# Side-chain requirements of a minibinder against a CREG-like beta-barrel protein

The surface covered by the binder combined a hydrophobic patch of leucine and phenylalanine side chains with nearby polar groups and exposed backbone. It belonged to a CREG-like beta-barrel domain-containing protein from Pseudomonadota. All structures were predicted, and each mutation's effect was judged from a computed score for the interface, with nothing measured.

Target sequence: MSDSWQQGVGELLQKSRISFLATEGRDGPETSMAPYALHRGLILLHLSGLARHTANIEQHPQIGLMICTAESGSHSPLALARLSLQGDVRRVPDEQLATARSAYLKHIPEAEQLFSFADFHLFEFTPAVINWVGGFGKARKISQQQWQQLSGGVALPGD

Starting 64-residue minibinder: MSEEFIRKVGEYVLEQARERYGSAGPAIAKDLEVIENILRTRLQYDEKVVEDVARRVLAYLKSQ

The two are predicted to dock like this:
């Protein structure tokens, strides 16, 4: 059995719960962190309307998003498995909220209390550009079709 | 900013303080700086709103 880039991406998405956002602020690019969950090829974010990255997203919904493996004291920072994404964010439509909430809470169960907060809203990020680095010499652009196949095959917590 | 919102944030602050400080958490949470830090780090509120929300939460916690 050979390891594949598909297995590497799947392992990263299964093990990681943190994304790093690049959003457009009034004074230039801003970065922030948000927990995420994968759902039907979309990346769910649960963001407060009182947070700066949320205001940025509502003004400029095209954002960058990175998911990276945690550092473990490795000597090779450039070998860290990671996804670099560009795409658009929108609020999850009302008719999809219950399903999206369930998917998010499976991955981020700690967020349950925050779903009762009036200022927290569920957003979905739709990837448009997907770049993978899976270690030494393992870089590739992932097509939309490949992403859908992989994101439909990647089980979230609870499988 | 409704009273229900402040109550929910206040209950969240108490829970986070108890997680970090155990049984001393509720008393420690009746501190503006402690509340502000929880709002900044766990709820990621913008600095423009942190102080106002924290003052209201502090008043709520002290009234309990």
């Amino acid at each position: 059995m050979s390891d594949s880039w598909q297995q590497g991406v799947g392992e990263l998405l299964q093990k990681s719960r943190i994304s790093f956002l690049a959003t457009e602020g009034r004074d230039g690019p801003e970065t922030s962190m948000a927990p995420y969950a994968l759902h039907r090829g979309l990346i769910l974010l649960h963001l407060s309307g009182l947070a700066r990255h949320t205001a940025n997203i509502e003004q400029h919904p095209q954002i960058g998003l990175m998911i990276c493996t945690a550092e473990s004291g490795s000597h090779s920072p450039l070998a860290l498995a990671r996804l670099s994404l560009q795409g658009d964010v929108r609020r999850v439509p009302d008719e999809q909220l219950a399903t999206a909430r369930s998917a998010y809470l499976k991955h981020i169960p700690e967020a349950e209390q925050l779903f009762s907060f009036a200022d927290f809203h569920l957003f979905e990020f739709t990837p448009a550009v997907i770049n993978w680095v899976g270690g030494f010499g393992k870089a590739r652009k992932i097509s939309q079709q490949q992403w859908q196949q992989l994101s439909g095959g990647v089980a979230l917590p609870g499988d | 900013m409704s009273e229900e919102f402040i109550r929910k944030v206040g209950e969240y602050v108490l829970e986070q303080a108890r997680e970090r400080y155990g049984s001393a958490g509720p008393a420690i949470a009746k501190d503006l700086e402690v509340i502000e830090n929880i709002l900044r780090t766990r709820l990621q509120y913008d600095e423009k709103v942190v102080e106002d929300v924290a003052r209201r939460v502090l008043a709520y916690l002290k009234s309990q």

In the starting model, the binder's first helix placed F5 against target L50, and K8, Y12 and E15 along the target segment from Q113 to F117. Binder L43, in the third helix, met the hydrophobic patch, and the following loop, Q44 to D46, reached target M33, S48, L50 and D119.

## Step 1. L43M

L43M, in the binder's third helix, ranked far worse than the starting design, which remained the running best. The leucine had packed against target L114, F117 and F120, whereas the methionine variant could not be placed with confidence. Methionine is also hydrophobic, so the patch probably favored leucine's compact, branched shape.

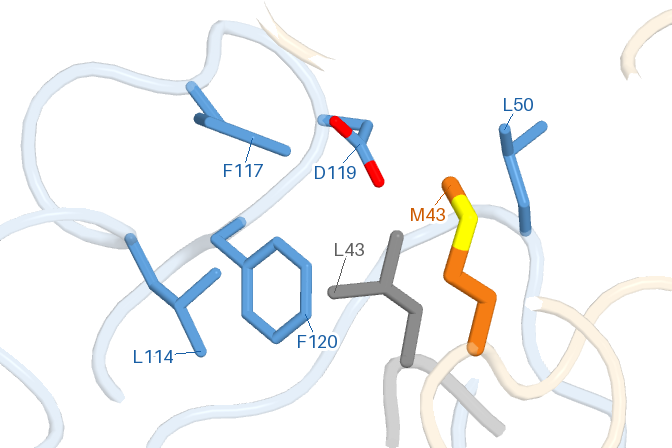
L43M near target L114, F117 and F120, with the old side chain in gray, the new one in orange and target residues in blue. In every panel, a dashed line is a polar contact in that particular model; the description keeps to bonds found in a majority of the models.

## Step 2. V9S

The first-helix mutation V9S was predicted to weaken binding greatly and was not kept. Valine had only grazed target F117, yet serine left the binding mode uncertain. So slight a contact did not explain the loss, although valine may have supported the surrounding hydrophobic packing.

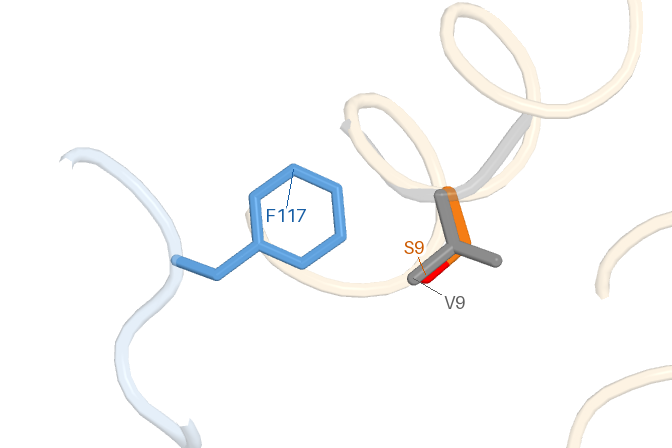
V9S beside target F117.

## Step 3. L43Y

By the score, L43Y was far inferior to the running best and was discarded. No reliable arrangement replaced leucine's contacts with target L114, F117 and F120. A bulky ring with a polar hydroxyl plausibly fitted this patch poorly, suggesting, as methionine had, that shape mattered.

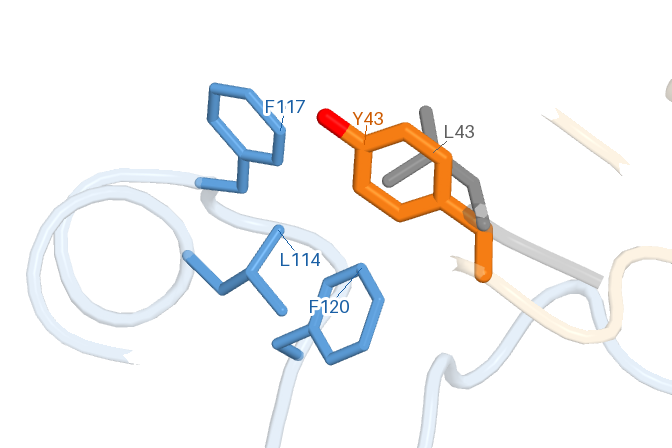
L43Y with target L114, F117 and F120.

## Step 4. Y45F

Y45F, in the binder's loop, ranked far worse and was set aside. Tyrosine had rested against target S48, L50 and D119 and hydrogen-bonded to D119; the variant had no dependable placement. Because phenylalanine lacks only the hydroxyl, that hydrogen bond was probably important.

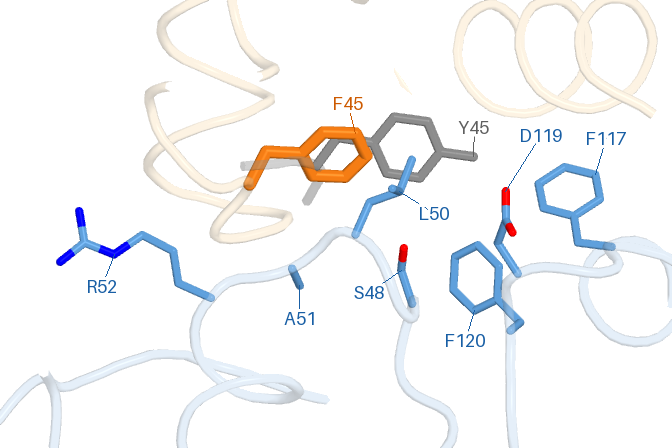
Y45F among target S48, L50, F117, D119 and F120.

## Step 5. Q44W

A large predicted weakening of binding followed the loop mutation Q44W, so glutamine stayed. It had formed a hydrogen bond to the backbone of target M33, whereas the tryptophan variant's contacts were uncertain. The rigid indole presumably could not reproduce the interaction of a slender amide.

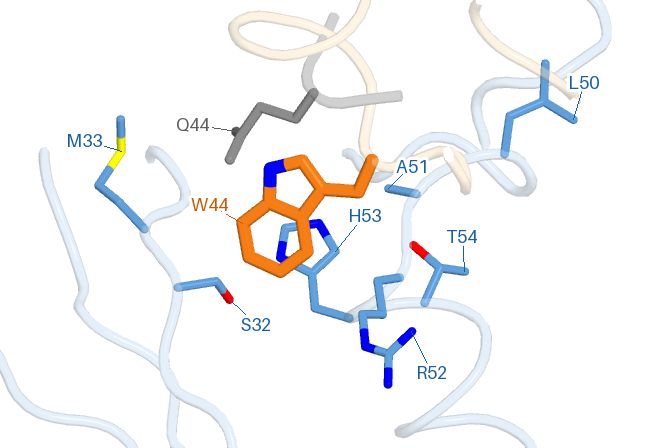
Q44W near target M33, L50, R52 and H53.

## Step 6. E11T

E11T, in the first helix, was far inferior by the score and was dropped. Glutamate had made only marginal contact with target Q113, which did not account for the variant's lack of a convincing complex. Threonine's beta-branched side chain may have destabilized the helix.

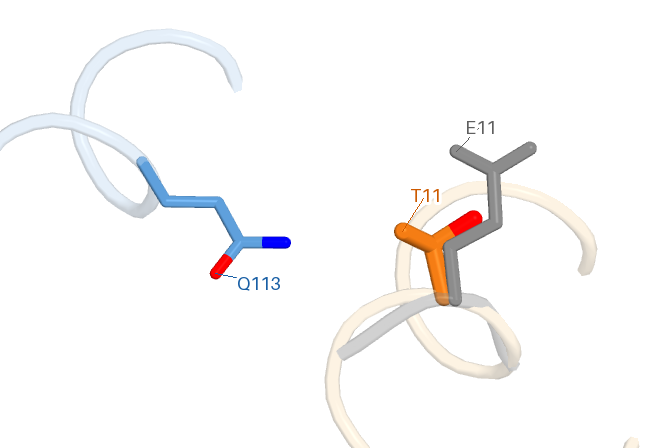
E11T beside target Q113.

## Step 7. Y45I

With Y45I the design ranked far worse, leaving the running best unchanged. Isoleucine offered neither the ring that had lain against target S48 and L50 nor a hydroxyl for target D119, and no trustworthy pose emerged. As with phenylalanine, loss of the hydrogen bond was a likely cause.

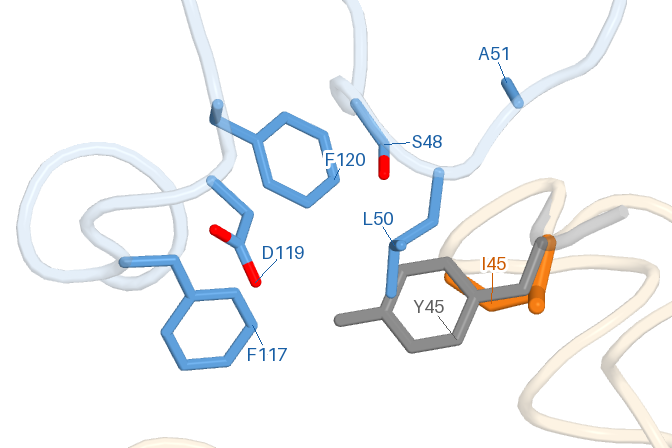
Y45I among target S48, L50, F117, D119 and F120.

## Step 8. V9E

V9E was predicted to weaken binding sharply and was not carried forward. Valine's light touch on target F117 gave way to an unresolved interface. A carboxylate may have been unwelcome near target D119, but the similar result with serine pointed more generally to a need for nonpolar character.

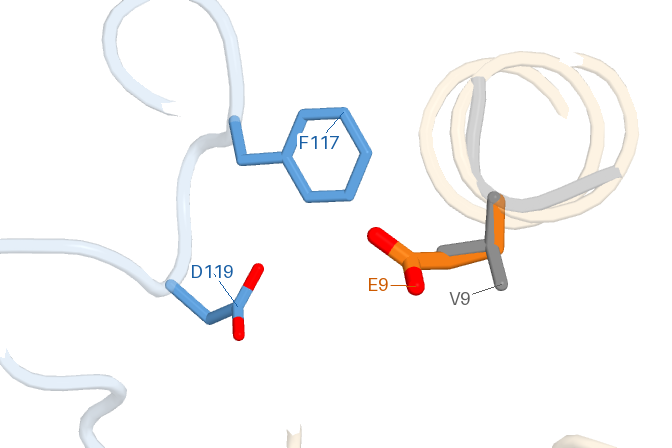
V9E with target F117 and D119.

## Step 9. D46K

The loop charge reversal D46K ranked far worse, and aspartate was retained. Its backbone had hydrogen-bonded to the backbone of target L50, while the lysine variant had no well-defined position. Lysine could in principle make the same bond, so the cause may have been an altered loop conformation or repulsion from nearby target R52.

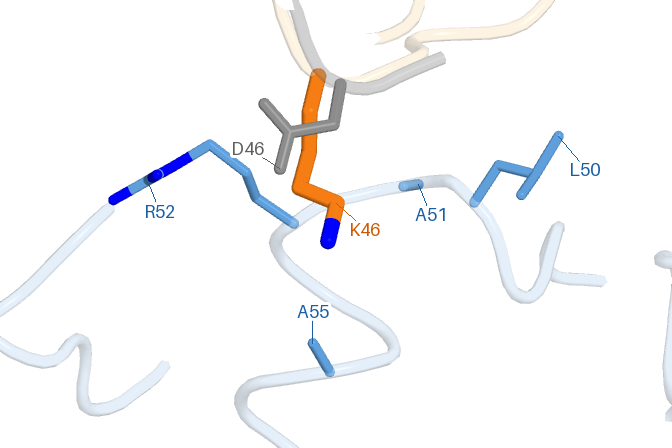
D46K near target L50, A51, R52 and A55.

## Step 10. Y12F

Y12F, in the first helix, ranked about level with the running best and did not replace it. Phenylalanine packed against target Q113, L114 and F117, just as tyrosine had. The ring therefore appeared to do the work here, and the hydroxyl, unlike that of binder Y45, seemed dispensable.

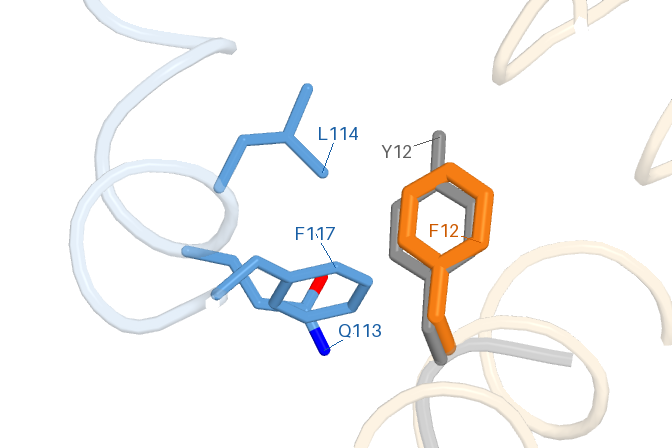
Y12F with target Q113, L114 and F117.

## Step 11. Q44I

Q44I proved far inferior by the score and was rejected. Isoleucine has no side-chain group to take over glutamine's hydrogen bond to the target M33 backbone, and the complex could not be modelled reliably. Loss of that polar contact could explain the tryptophan result as well.

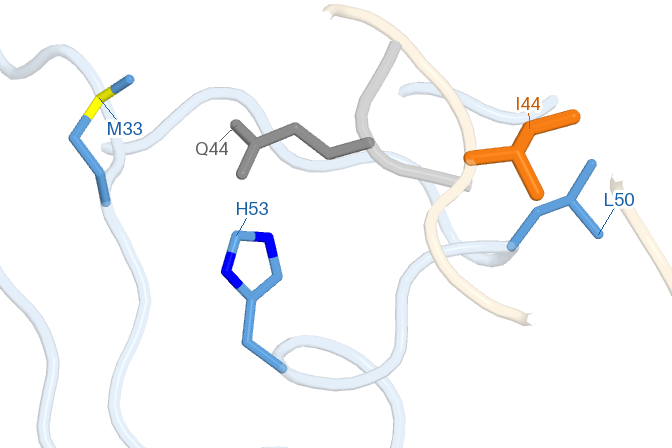
Q44I near target M33, L50 and H53.

## Step 12. D46G

Predicted binding was much weaker with D46G, which was not adopted. The backbone bond to target L50 could no longer be assessed because the pose was uncertain. Glycine carries no charge, so repulsion could not explain both substitutions here. More plausibly, aspartate held the loop in a shape that presented its backbone to the target.

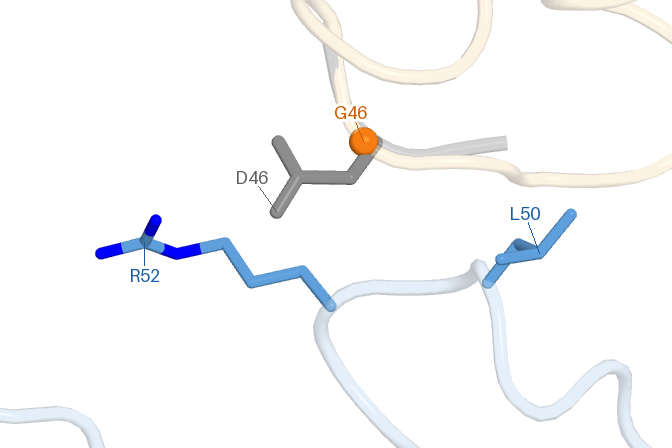
D46G with target L50 and R52.

## Step 13. K8F

The first-helix mutation K8F ranked far worse, and the running best stood. Lysine had hydrogen-bonded to the backbone of target S116 while lying against target F117; the variant gave no credible placement. Phenylalanine could offer packing but no side-chain donor, suggesting that the polar tip mattered.

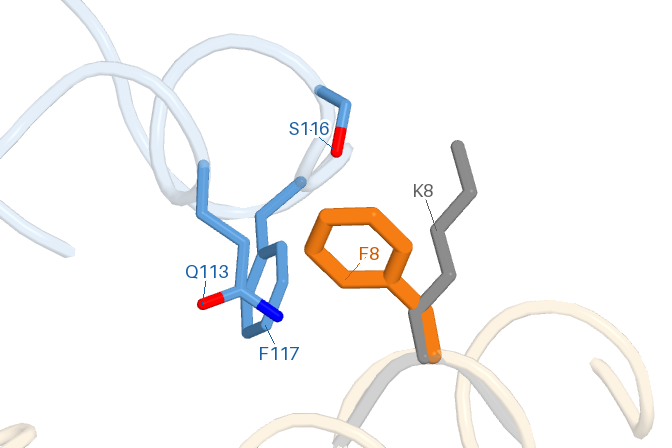
K8F near target Q113, S116 and F117.

## Step 14. Q44L

Q44L was far inferior by the score and was left behind. Glutamine's bond to the target M33 backbone again gave way to an indeterminate interface. Leucine is close to glutamine in size, so the missing amide explained all three substitutions better than bulk did.

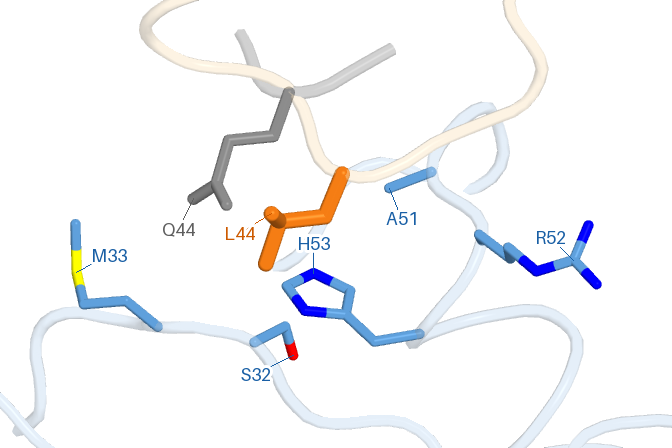
Q44L near target M33, A51, R52 and H53.

## Step 15. E15N

E15N, in the first helix, was predicted to strengthen binding greatly, and this variant became the running best. Both glutamate and asparagine hydrogen-bonded to target Q113, so the contacts alone did not explain the gain. The shorter, neutral amide may have offered better geometry or avoided the cost of partly burying a charge.

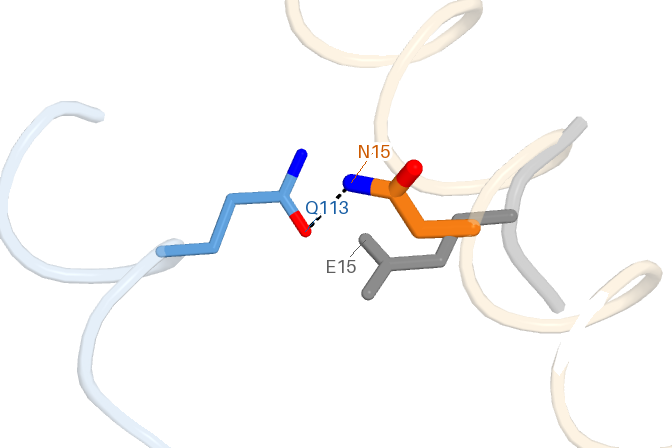
E15N beside target Q113.

## Step 16. F5N

Adding F5N in the first helix gave a design that ranked better than the running best, and the mutation was kept. Phenylalanine had packed against target L50. Asparagine instead lay against target A118 and hydrogen-bonded both to its backbone and to target D119. These polar interactions with the target loop apparently outweighed the lost hydrophobic contact.

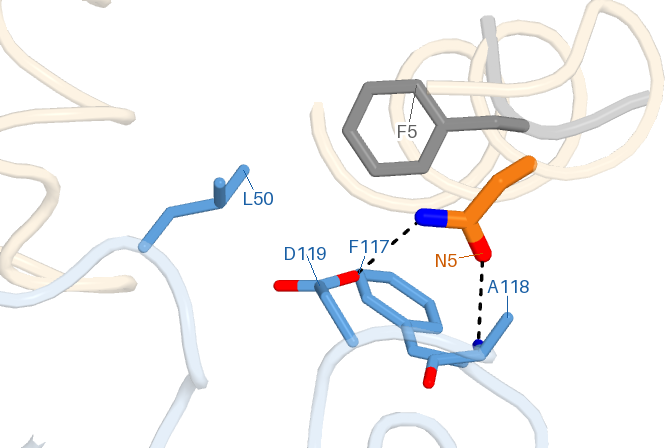
F5N among target L50, F117, A118 and D119.

## The resulting design and the target's preferences

The best design overall carried F5N+E15N, ranked far better than the start and had a confidently predicted interface. Its model also showed binder K8 packing against target S116, binder V9 against target F117 and binder D46 against target R52.

Final sequence: MSEENIRKVGEYVLNQARERYGSAGPAIAKDLEVIENILRTRLQYDEKVVEDVARRVLAYLKSQ

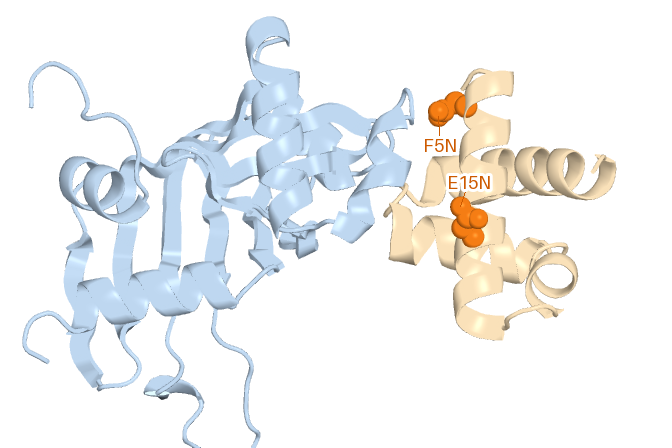
The whole final complex, with the target in pale blue, the binder in pale orange and the side chains changed by F5N+E15N as orange spheres.

The predictions favored a hydrophobic center on the binder: leucine at 43 against target L114, F117 and F120, an aromatic ring at 12, either tyrosine or phenylalanine, and valine at 9. Around it they favored hydrogen bonds from binder N5 to target A118 and D119, binder K8 to the target S116 backbone, binder N15 to target Q113, binder Q44 to the target M33 backbone and binder Y45 to target D119.

They disfavored methionine or tyrosine at binder position 43, polar residues at 9, hydrophobic replacements at 8 or 44, and loss of the hydroxyl at 45. They also favored keeping binder E11 and D46, whose side chains may have mattered more for the binder's own shape than for direct contact.